# Tuning a minibinder against a tetratricopeptide repeat protein

The target is a tetratricopeptide repeat protein, or possibly one domain of it. Its binding site is a mostly helical surface that mixes nonpolar and charged side chains.

Target sequence: MRAEAHLLTGRGLLSQSPGHHDVALRHFRQAAEPARRCDARTPELWALTGLAESSLRLGRHGEAGEHAQTARALATASGYRLFEARSFALLAELDLARGGFERAARRANRALDIQTEAGHRIGRAETLLVLGHALRQAGDEGGTPRAWAQALEVYESLGAGRRHEGRALRGR

Starting 80-residue minibinder: EEEETEEEREIVLNLAKALLNVFPGSSITPAFEFLDFLEKNSKSPKTKRVVKKLKEALQKGPSSGDDPGSALKDLFNRAR

Structure prediction before any mutation:
């Protein structure tokens, strides 16, 4: 059961790419039940955040919100900081898509606090993009350039020869 | 040379994915605003080249009648 949950979660993560979110969604759905039954927190959080992200990319905003909120609550209760940040980041993207720009900014900032503390550079860059866009839509003239300047820093560091994540599952 | 190409590939992968995720839908204006910001403020020739490539991809989609994201998806998949 734990091995099955890890395998199915891994298939979901390998399938996550532009244009293939429906395949990823299927794998994450298959992973969620075994992970929950086994109390396998890491695979369960991967499955829930994967469901949320894949649903969001497919425009299934209600489903995305449900999974992201479940993932966020579980991550908070279990002390899984990076999954908590990922869940807040996904909720911020959902708010952005729905026109809730002020809440998107608040949730993005909560994700950024954790991501900055953990040194999670790529996640931080994406969240900064969301924050800058949300602030622009909310009319905060100075906030957008500040957020996007920080995102630029991360993207330029990738061009300095640092390896991007091309390996199997990373931490939390 | 291969090292330089690999570095640009990493930037393309991450930026293309971010643009598709954050600026979904038919409007390209917010994506262009972000890319213009990067081009203007970057001090890296590699980043400027990638940004130009991404801007061209966004313009090509609407001009050809395709959605703006199709060329970005192609760039992401080729770089992956």
């Amino acid at each position: 059961m734990r091995a099955e949950a890890h395998l199915l979660t891994g298939r979901g993560l390998l399938s996550q790419s532009p244009g293939h979110h429906d395949v990823a969604l299927r794998h994450f759905r298959q992973a969620a039940e075994p992970a929950r039954r086994c109390d396998a927190r890491t695979p369960e959080l991967w499955a829930l955040t994967g469901l949320a992200e894949s649903s969001l990319r497919l425009g299934r905003h209600g489903e995305a919100g449900e999974h992201a909120q479940t993932a966020r609550a579980l991550a908070t209760a279990s002390g899984y900081r990076l999954f908590e940040a990922r869940s807040f980041a996904l909720l911020a993207e959902l708010d952005l898509a729905r026109g809730g720009f002020e809440r998107a900014a608040r949730r993005a900032n909560r994700a950024l606090d954790i991501q900055t503390e953990a040194g999670h550079r790529i996640g931080r860059a994406e969240t900064l993009l969301v924050l800058g866009h949300a602030l622009r839509q909310a009319g905060d003239e100075g906030g957008t350039p500040r957020a996007w300047a920080q995102a630029l820093e991360v993207y330029e560091s990738l061009g300095a020869g640092r390896r991007h994540e091309g390996r199997a599952l990373r931490g939390r | 040379e291969e090292e330089e190409t690999e570095e640009e590939r990493e930037i393309v992968l991450n930026l293309a994915k971010a643009l598709l995720n954050v600026f979904p839908g038919s409007s390209i204006t917010p994506a262009f605003e972000f890319l213009d910001f990067l081009e203007k403020n970057s001090k890296s020739p590699k980043t400027k080249r990638v940004v130009k490539k991404l801007k061209e991809a966004l313009q090509k989609g609407p001009s050809s009648g395709d959605d703006p994201g199709s060329a970005l998806k192609d760039l992401f998949n080729r770089a992956r």

On the target, the site includes Arg57, helical residues from Ala125 to Gly159, and the loop residues Ser17 and Pro18. All structures and binding effects described here are predicted by computation, and none has been measured in a laboratory. Each candidate adds binder mutations to the parent, the best design so far, and is compared with it.

## Val22Thr, Phe34Tyr and Arg80Asn

Q: Binder Val22 rests on target Leu129 and Val130, Phe34 on target Leu129 and Trp148, and Arg80 grazes target Ser17. What do Val22Thr, Phe34Tyr and Arg80Asn do?

A: They are predicted to destabilize the complex greatly, and no reliable binding arrangement emerges. Placing hydroxyl groups against a nonpolar surface is a plausible cause.

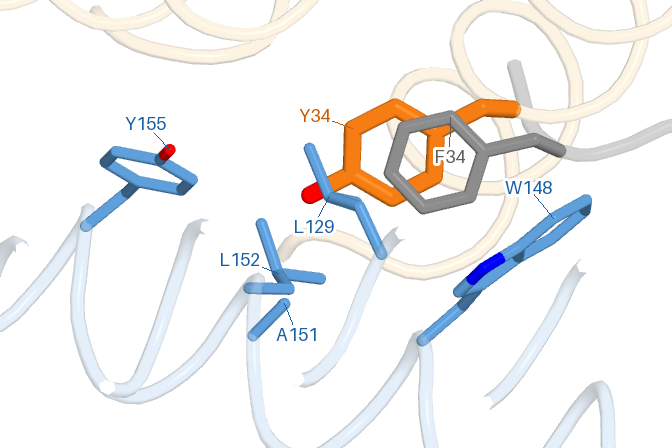
Phe34Tyr is shown with the old side chain gray, the new one orange, and target residues including Leu129 and Trp148 blue. The close-ups each come from a single predicted structure, whose polar contacts are dashed; only those that persist from model to model count as bonds in the text.

## Glu10Arg and Leu15Met

Q: In the binder's first helix, Glu10 brushes target Leu158 and Arg162, while Leu15 meets target Tyr155. How do Glu10Arg and Leu15Met fare?

A: The pair is predicted to stabilize the complex, and this candidate becomes the parent. Arg10 hydrogen-bonds to the backbone of target Leu158, Met15 stays on target Tyr155, and binder Asn21 gains a hydrogen bond to target Glu126. Either the changed charge or methionine's flexibility could be responsible.

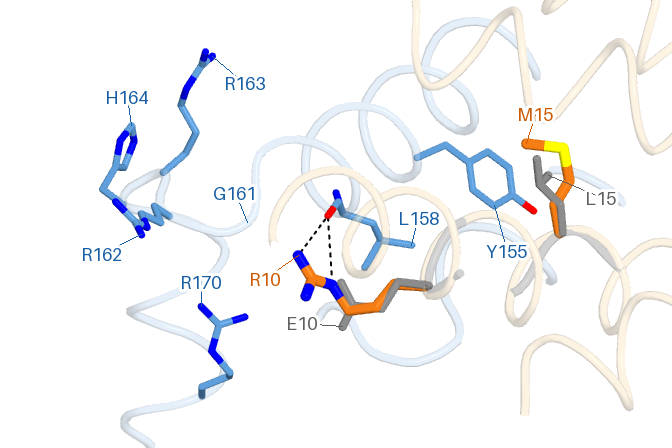
Glu10Arg and Leu15Met appear with target Tyr155, Leu158 and Arg162.

## Met15Val and Phe34Val

Q: Binder Met15 touches target Tyr155, and Phe34, in the second helix, lies against target Leu129, Trp148, Ala151 and Tyr155. What follows from Met15Val and Phe34Val?

A: Strong destabilization is predicted. Val15 still reaches target Tyr155, but Val34 retains only target Trp148, probably leaving much of the ring's space unfilled.

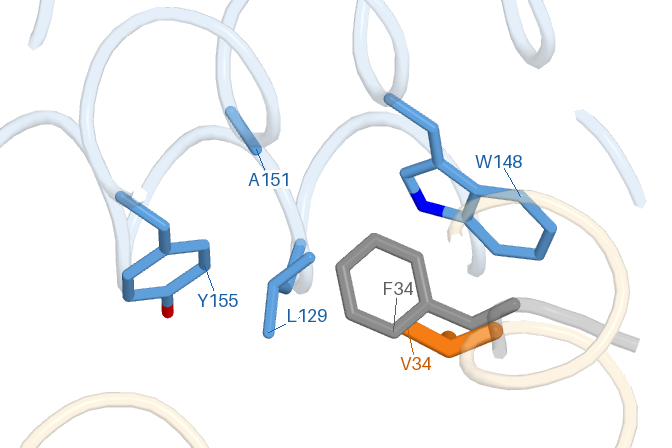
Phe34Val is shown with target Leu129, Trp148, Ala151 and Tyr155.

## Phe23Tyr, Ser27Lys and Glu56Lys

Q: Binder loop residue Phe23 contacts target Leu129 and His133, whereas binder Ser27 and Glu56 have no lasting target contact. Do Phe23Tyr, Ser27Lys and Glu56Lys matter?

A: Predicted stability is about the same, so the parent stays. Tyr23 preserves the ring's contacts, and neither lysine engages the target.

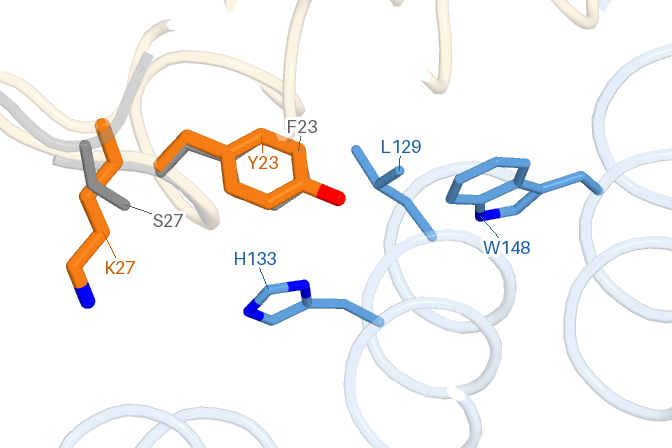
Phe23Tyr and Ser27Lys appear with target Leu129, His133 and Trp148.

## Arg10Val, Glu33Val and Ser44Phe

Q: Binder Arg10 bonds to the backbone of target Leu158, Glu33 forms a salt bridge with target Arg136, and Ser44 touches target Glu156. What about Arg10Val, Glu33Val and Ser44Phe?

A: Together they are predicted to destabilize the complex severely. Val10 loses contact, Val33 touches target Arg136 and Trp148 without pairing charges, and Phe44 sits against target Glu156. The lost salt bridge and a greasy ring beside an acid are both suspects.

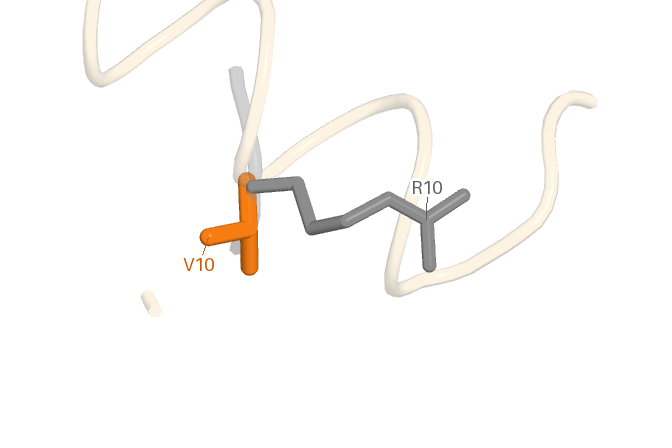
Arg10Val is shown with the old binder laid onto the new pose and no target residue close enough to draw.

## Leu19Phe and Phe34Trp

Q: Binder Leu19 only skims target Leu129, while Phe34 nestles among target Leu129, Trp148, Ala151 and Tyr155. What happens with Leu19Phe and Phe34Trp?

A: The complex is predicted to be far less stable, with no dependable placement of the binder. The larger side chains may overcrowd this patch.

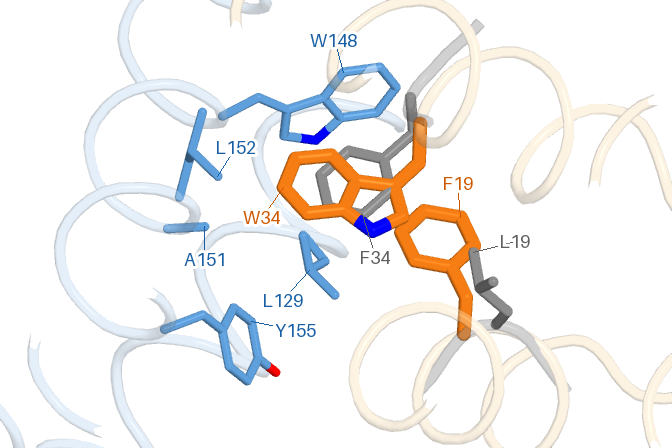
Phe34Trp and Leu19Phe appear with target Leu129, Trp148 and Tyr155.

## Phe23Ser and Leu38Phe

Q: Binder Phe23 covers target Leu129 and His133, and Leu38, in the second helix, meets target Leu152 and Tyr155. How do Phe23Ser and Leu38Phe turn out?

A: They are predicted to destabilize the complex sharply. Ser23 loses contact, and although Phe38 reaches more of the target, binder Arg10 and Ile11 let go of target Leu158. Removing one ring may leave a gap, while adding the other may displace the first helix.

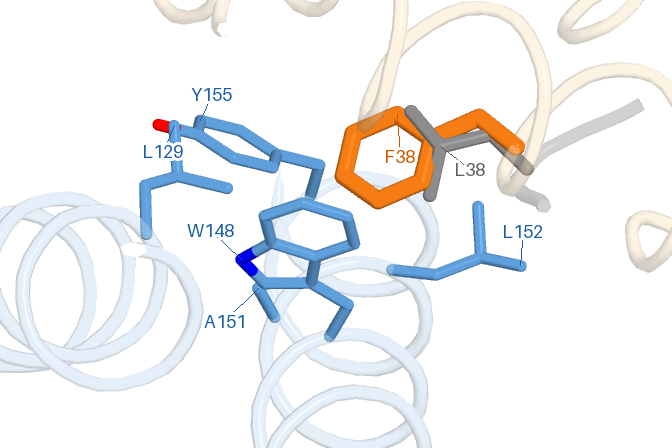
Leu38Phe is shown with target Leu129, Trp148, Leu152 and Tyr155.

## Arg10Ser and Lys46Ile

Q: Binder Arg10 and Lys46 hydrogen-bond to the target backbone at Leu158 and Gly159, respectively. What comes of Arg10Ser and Lys46Ile?

A: Little changes in predicted stability, and the parent is kept. Both bonds disappear, which suggests that neither is essential.

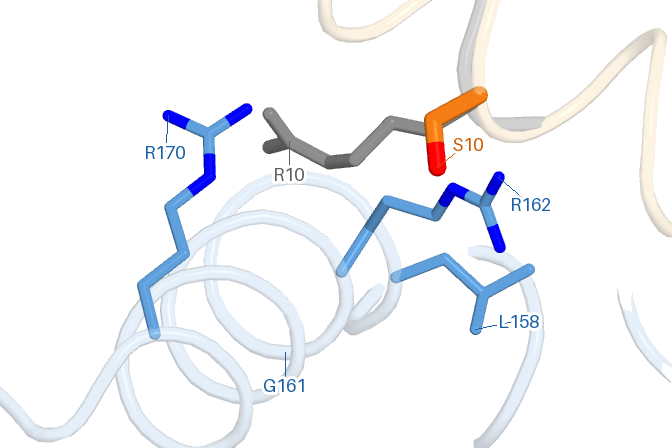
Arg10Ser appears with target Leu158 and Arg162.

## Arg10Tyr and Glu33Asp

Q: Binder Arg10 bonds to the backbone of target Leu158, and Glu33 pairs with target Arg136. What is the effect of Arg10Tyr and Glu33Asp?

A: The candidate is predicted to be about as stable as the parent, which stays. Tyr10 lies on target Ile122 and Leu158. Asp33 keeps the salt bridge, so charge may matter more than length there.

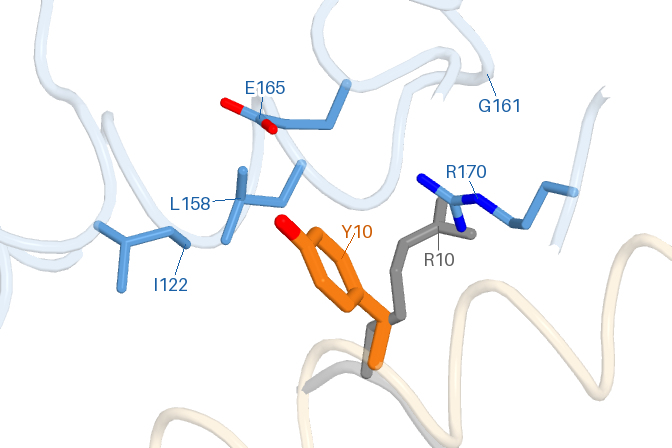
Arg10Tyr is shown with target Ile122 and Leu158.

## Asn41Leu, Phe76Leu and Arg80Asn

Q: Binder Asn41 grazes target Leu152, Phe76 in the fourth helix rests on target Pro18, and Arg80 hydrogen-bonds to target Ser17. Where do Asn41Leu, Phe76Leu and Arg80Asn lead?

A: The prediction is a large destabilization. Leu41 settles on target Ala149 and Leu152, but binder Leu76 and Asn80 release the target loop, a loss that may outweigh the new packing.

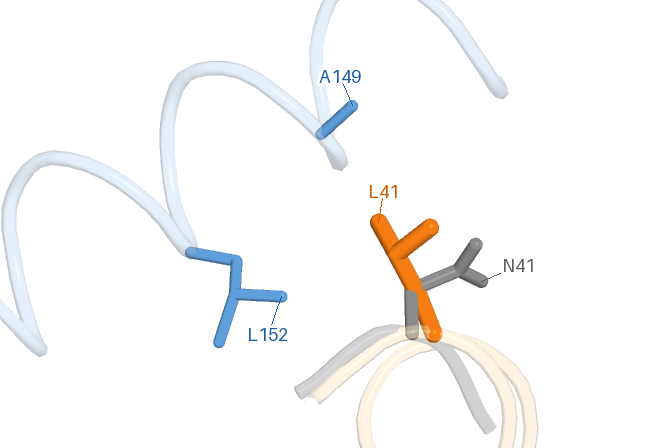
Asn41Leu appears with target Ala149 and Leu152.

## Glu33Leu, Leu38Phe and Ser42Thr

Q: Binder Glu33 pairs with target Arg136, Leu38 meets target Leu152 and Tyr155, and Ser42 touches target Leu152 while hydrogen-bonding to target Glu156. What do Glu33Leu, Leu38Phe and Ser42Thr bring?

A: They are predicted to destabilize the complex greatly, leaving the binder's position uncertain. Leucine cannot form the salt bridge and Phe38 may crowd the interface, though neither effect is isolated.

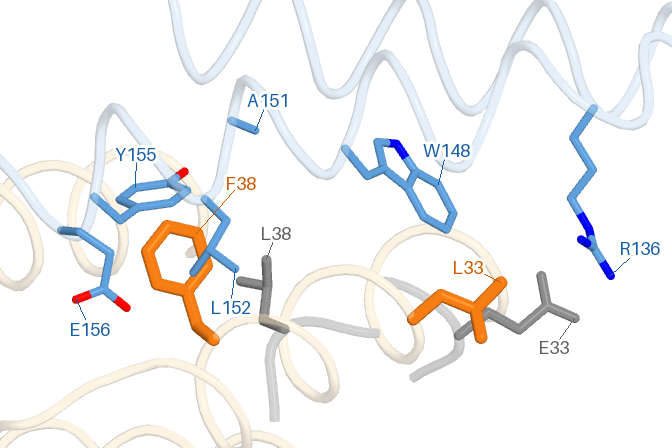
Glu33Leu and Leu38Phe are laid onto the earlier design's pose, with target Arg136, Trp148, Leu152 and Tyr155.

## Ile11Lys and Arg80Tyr

Q: Binder Ile11 lies against target Leu158 and Gly159, and Arg80 bonds to target Ser17. How does the complex respond to Ile11Lys and Arg80Tyr?

A: Its predicted stability falls steeply, and no trustworthy arrangement is found. Burying a charge at binder position 11 may be costly, as may losing the terminal arginine.

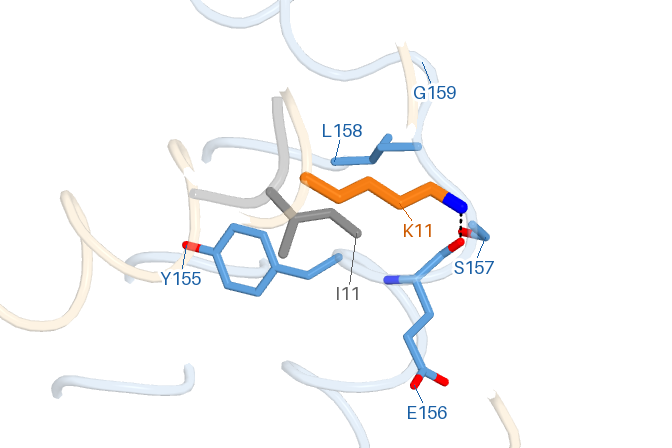
Ile11Lys is shown with target Tyr155, Leu158 and Gly159.

## Glu7Leu, Phe37Val and Lys43Arg

Q: Binder Glu7 touches target Gly159 and Gly161, Phe37 covers target Pro145, Trp148 and Ala149, and Lys43 brushes target Glu156. What results from Glu7Leu, Phe37Val and Lys43Arg?

A: The set is predicted to destabilize the complex heavily. Without a reliable structure the cause is unclear, but valine probably cannot cover what the Phe37 ring does.

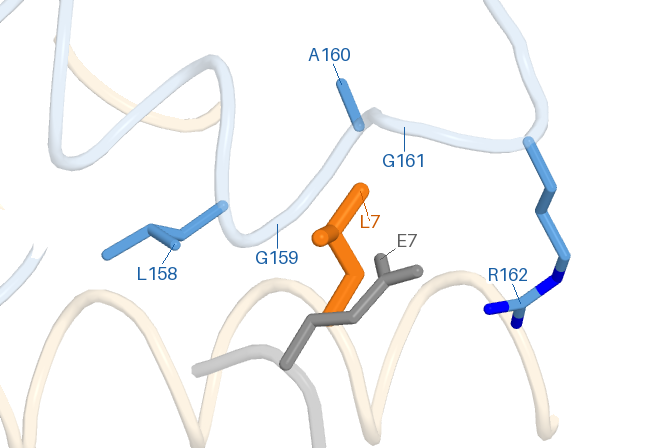
Glu7Leu appears with target Gly159, Ala160 and Gly161.

## Glu4Phe, Ser27Lys and Thr47Val

Q: Binder Glu4 and Ser27 make no lasting target contact, and Thr47, in the third helix, lightly touches target Leu152 and Glu156. What about Glu4Phe, Ser27Lys and Thr47Val?

A: These mutations are predicted to stabilize the complex, and all pass into the new parent. Val47 fits against target Tyr155 and Glu156, and binder Asn14 gains a hydrogen bond to target Tyr155. Since binder Phe4 and Lys27 stay off the target, swapping threonine's hydroxyl for a methyl is a plausible explanation, though it is not tested alone.

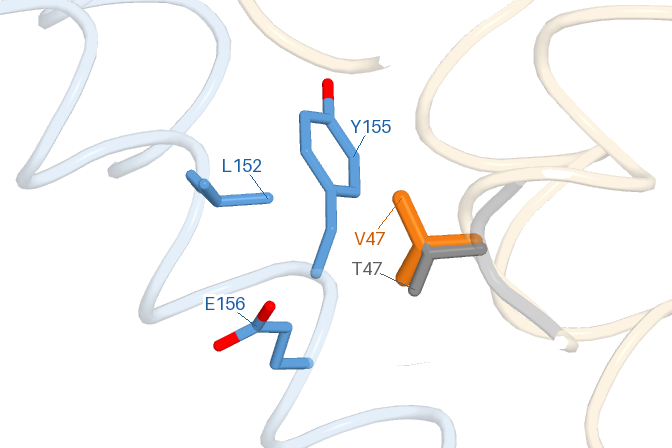
Thr47Val is shown with target Leu152, Tyr155 and Glu156.

## Asn21Gln, Phe23Ser and Val47Leu

Q: Binder Asn21 hydrogen-bonds to target Arg57 and Glu126, Phe23 covers target Leu129 and His133, and Val47 meets target Tyr155 and Glu156. How do Asn21Gln, Phe23Ser and Val47Leu fare?

A: A much less stable complex is predicted. Leu47 keeps the same partners, but Gln21 loses the hydrogen bonds and Ser23 loses contact, either of which could explain the drop.

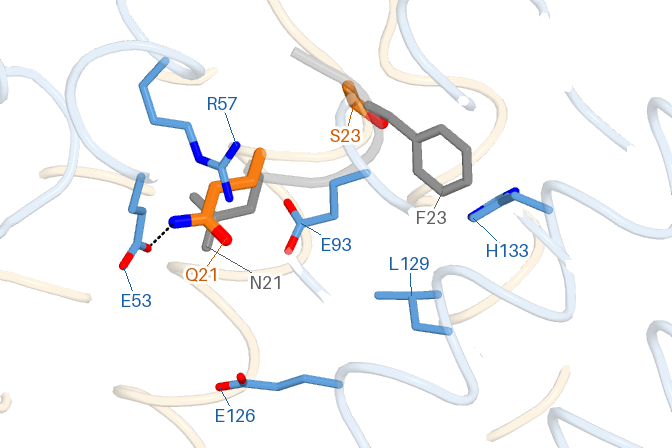
Asn21Gln and Phe23Ser appear with target Arg57, Glu126, Leu129 and His133.

## Phe23Tyr, Pro30Ile and Lys73Arg

Q: Binder Phe23 touches target Leu129 and His133, Pro30 touches target His133, and Lys73 touches target Pro18. What happens with Phe23Tyr, Pro30Ile and Lys73Arg?

A: Predicted stability hardly moves, and the parent remains. Those contacts persist, and Tyr23 adds a hydrogen bond to target Trp148 with no evident benefit, suggesting that the ring is what counts.

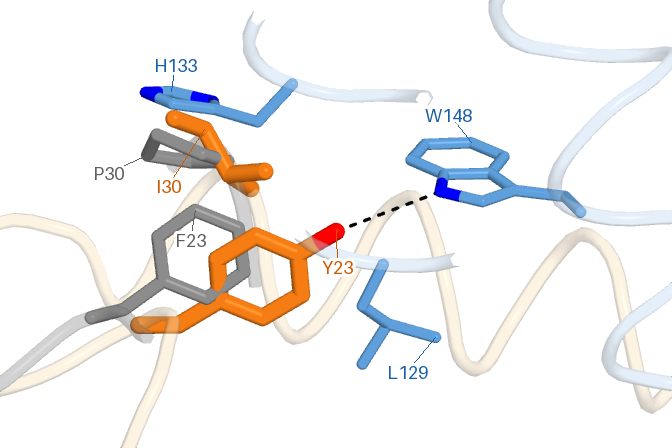
Phe23Tyr and Pro30Ile are shown with target Leu129, His133 and Trp148.

## Phe37Trp and Lys53Glu

Q: Binder Phe37 sits on target Pro145, Trp148 and Ala149, while binder Lys53 has no lasting target contact. What do Phe37Trp and Lys53Glu do?

A: They are predicted to destabilize the complex strongly. Trp37 trades target Pro145 for Leu152, and binder Asn14 and Lys46 lose their hydrogen bonds to the target. Binder Glu53 stays off the interface, so the contacts do not clearly explain so large a change.

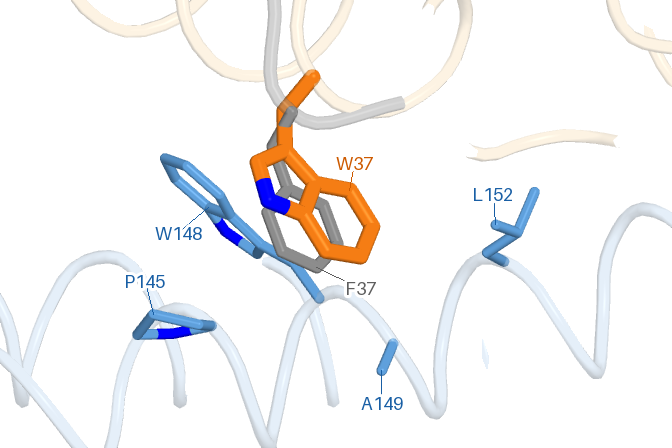
Phe37Trp appears with target Pro145, Trp148, Ala149 and Leu152.

## Phe37Trp and Phe76Tyr

Q: Binder Phe37 again starts on target Pro145, Trp148 and Ala149, and Phe76 on target Pro18. What if Phe37Trp comes with Phe76Tyr?

A: Stability is predicted to be roughly unchanged, so the parent stays. Trp37 keeps the old partners and adds target Leu152, while Tyr76 holds target Pro18. Tryptophan can apparently fit, hinting that the previous candidate suffers from Lys53Glu, unless Tyr76 compensates here.

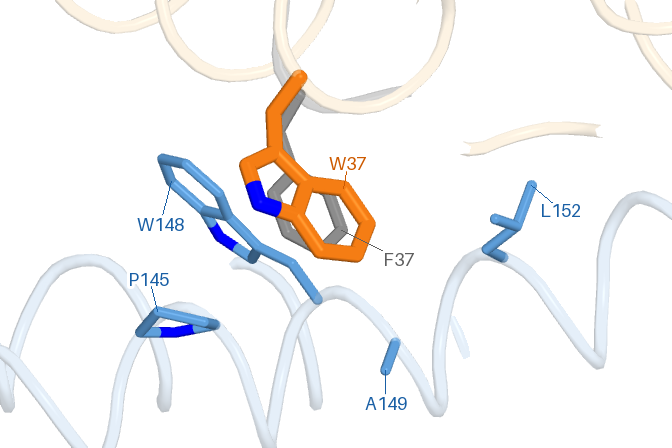
Phe37Trp is shown with target Pro145, Trp148, Ala149 and Leu152.

## The final design and what the target wants

The best design carries Glu4Phe, Glu10Arg, Leu15Met, Ser27Lys and Thr47Val. It is predicted to form a far more stable complex than the starting design, with a confidently modelled interface.

Final sequence: EEEFTEEERRIVLNMAKALLNVFPGSKITPAFEFLDFLEKNSKSPKVKRVVKKLKEALQKGPSSGDDPGSALKDLFNRAR

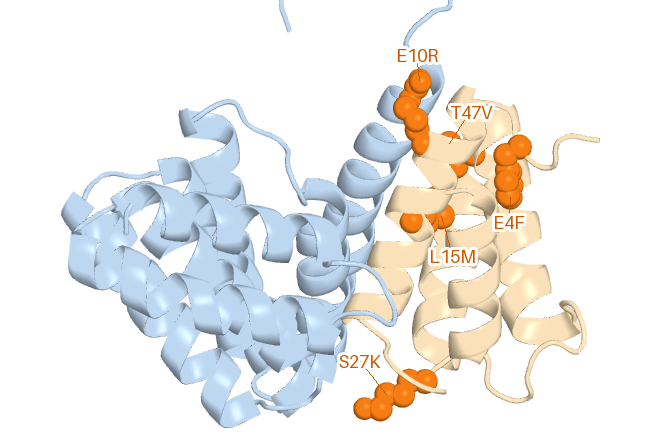
The whole final complex shows the target in pale blue, the binder in pale orange, and side chains that differ from the start as orange spheres.

The predictions favor a closely fitted nonpolar face over target Leu129, Trp148, Leu152 and Tyr155. On the binder, that means phenylalanine at 34, aromatic rings at 23 and 37, and Ile11, Met15, Val22, Leu38 and Val47 around them. At the edges, they favor an acid at binder position 33 for target Arg136, Asn21 for target Arg57 and Glu126, Ser42 for target Glu156, and a ring at 76 for target Pro18. Binder position 10 tolerates arginine, serine or tyrosine.

Because the mutations come in groups, these preferences are inferences. The predictions argue against shrinking the binder's interface rings, enlarging positions 34 or 38, removing the acid at 33, and putting charge or polarity at 11 or 22.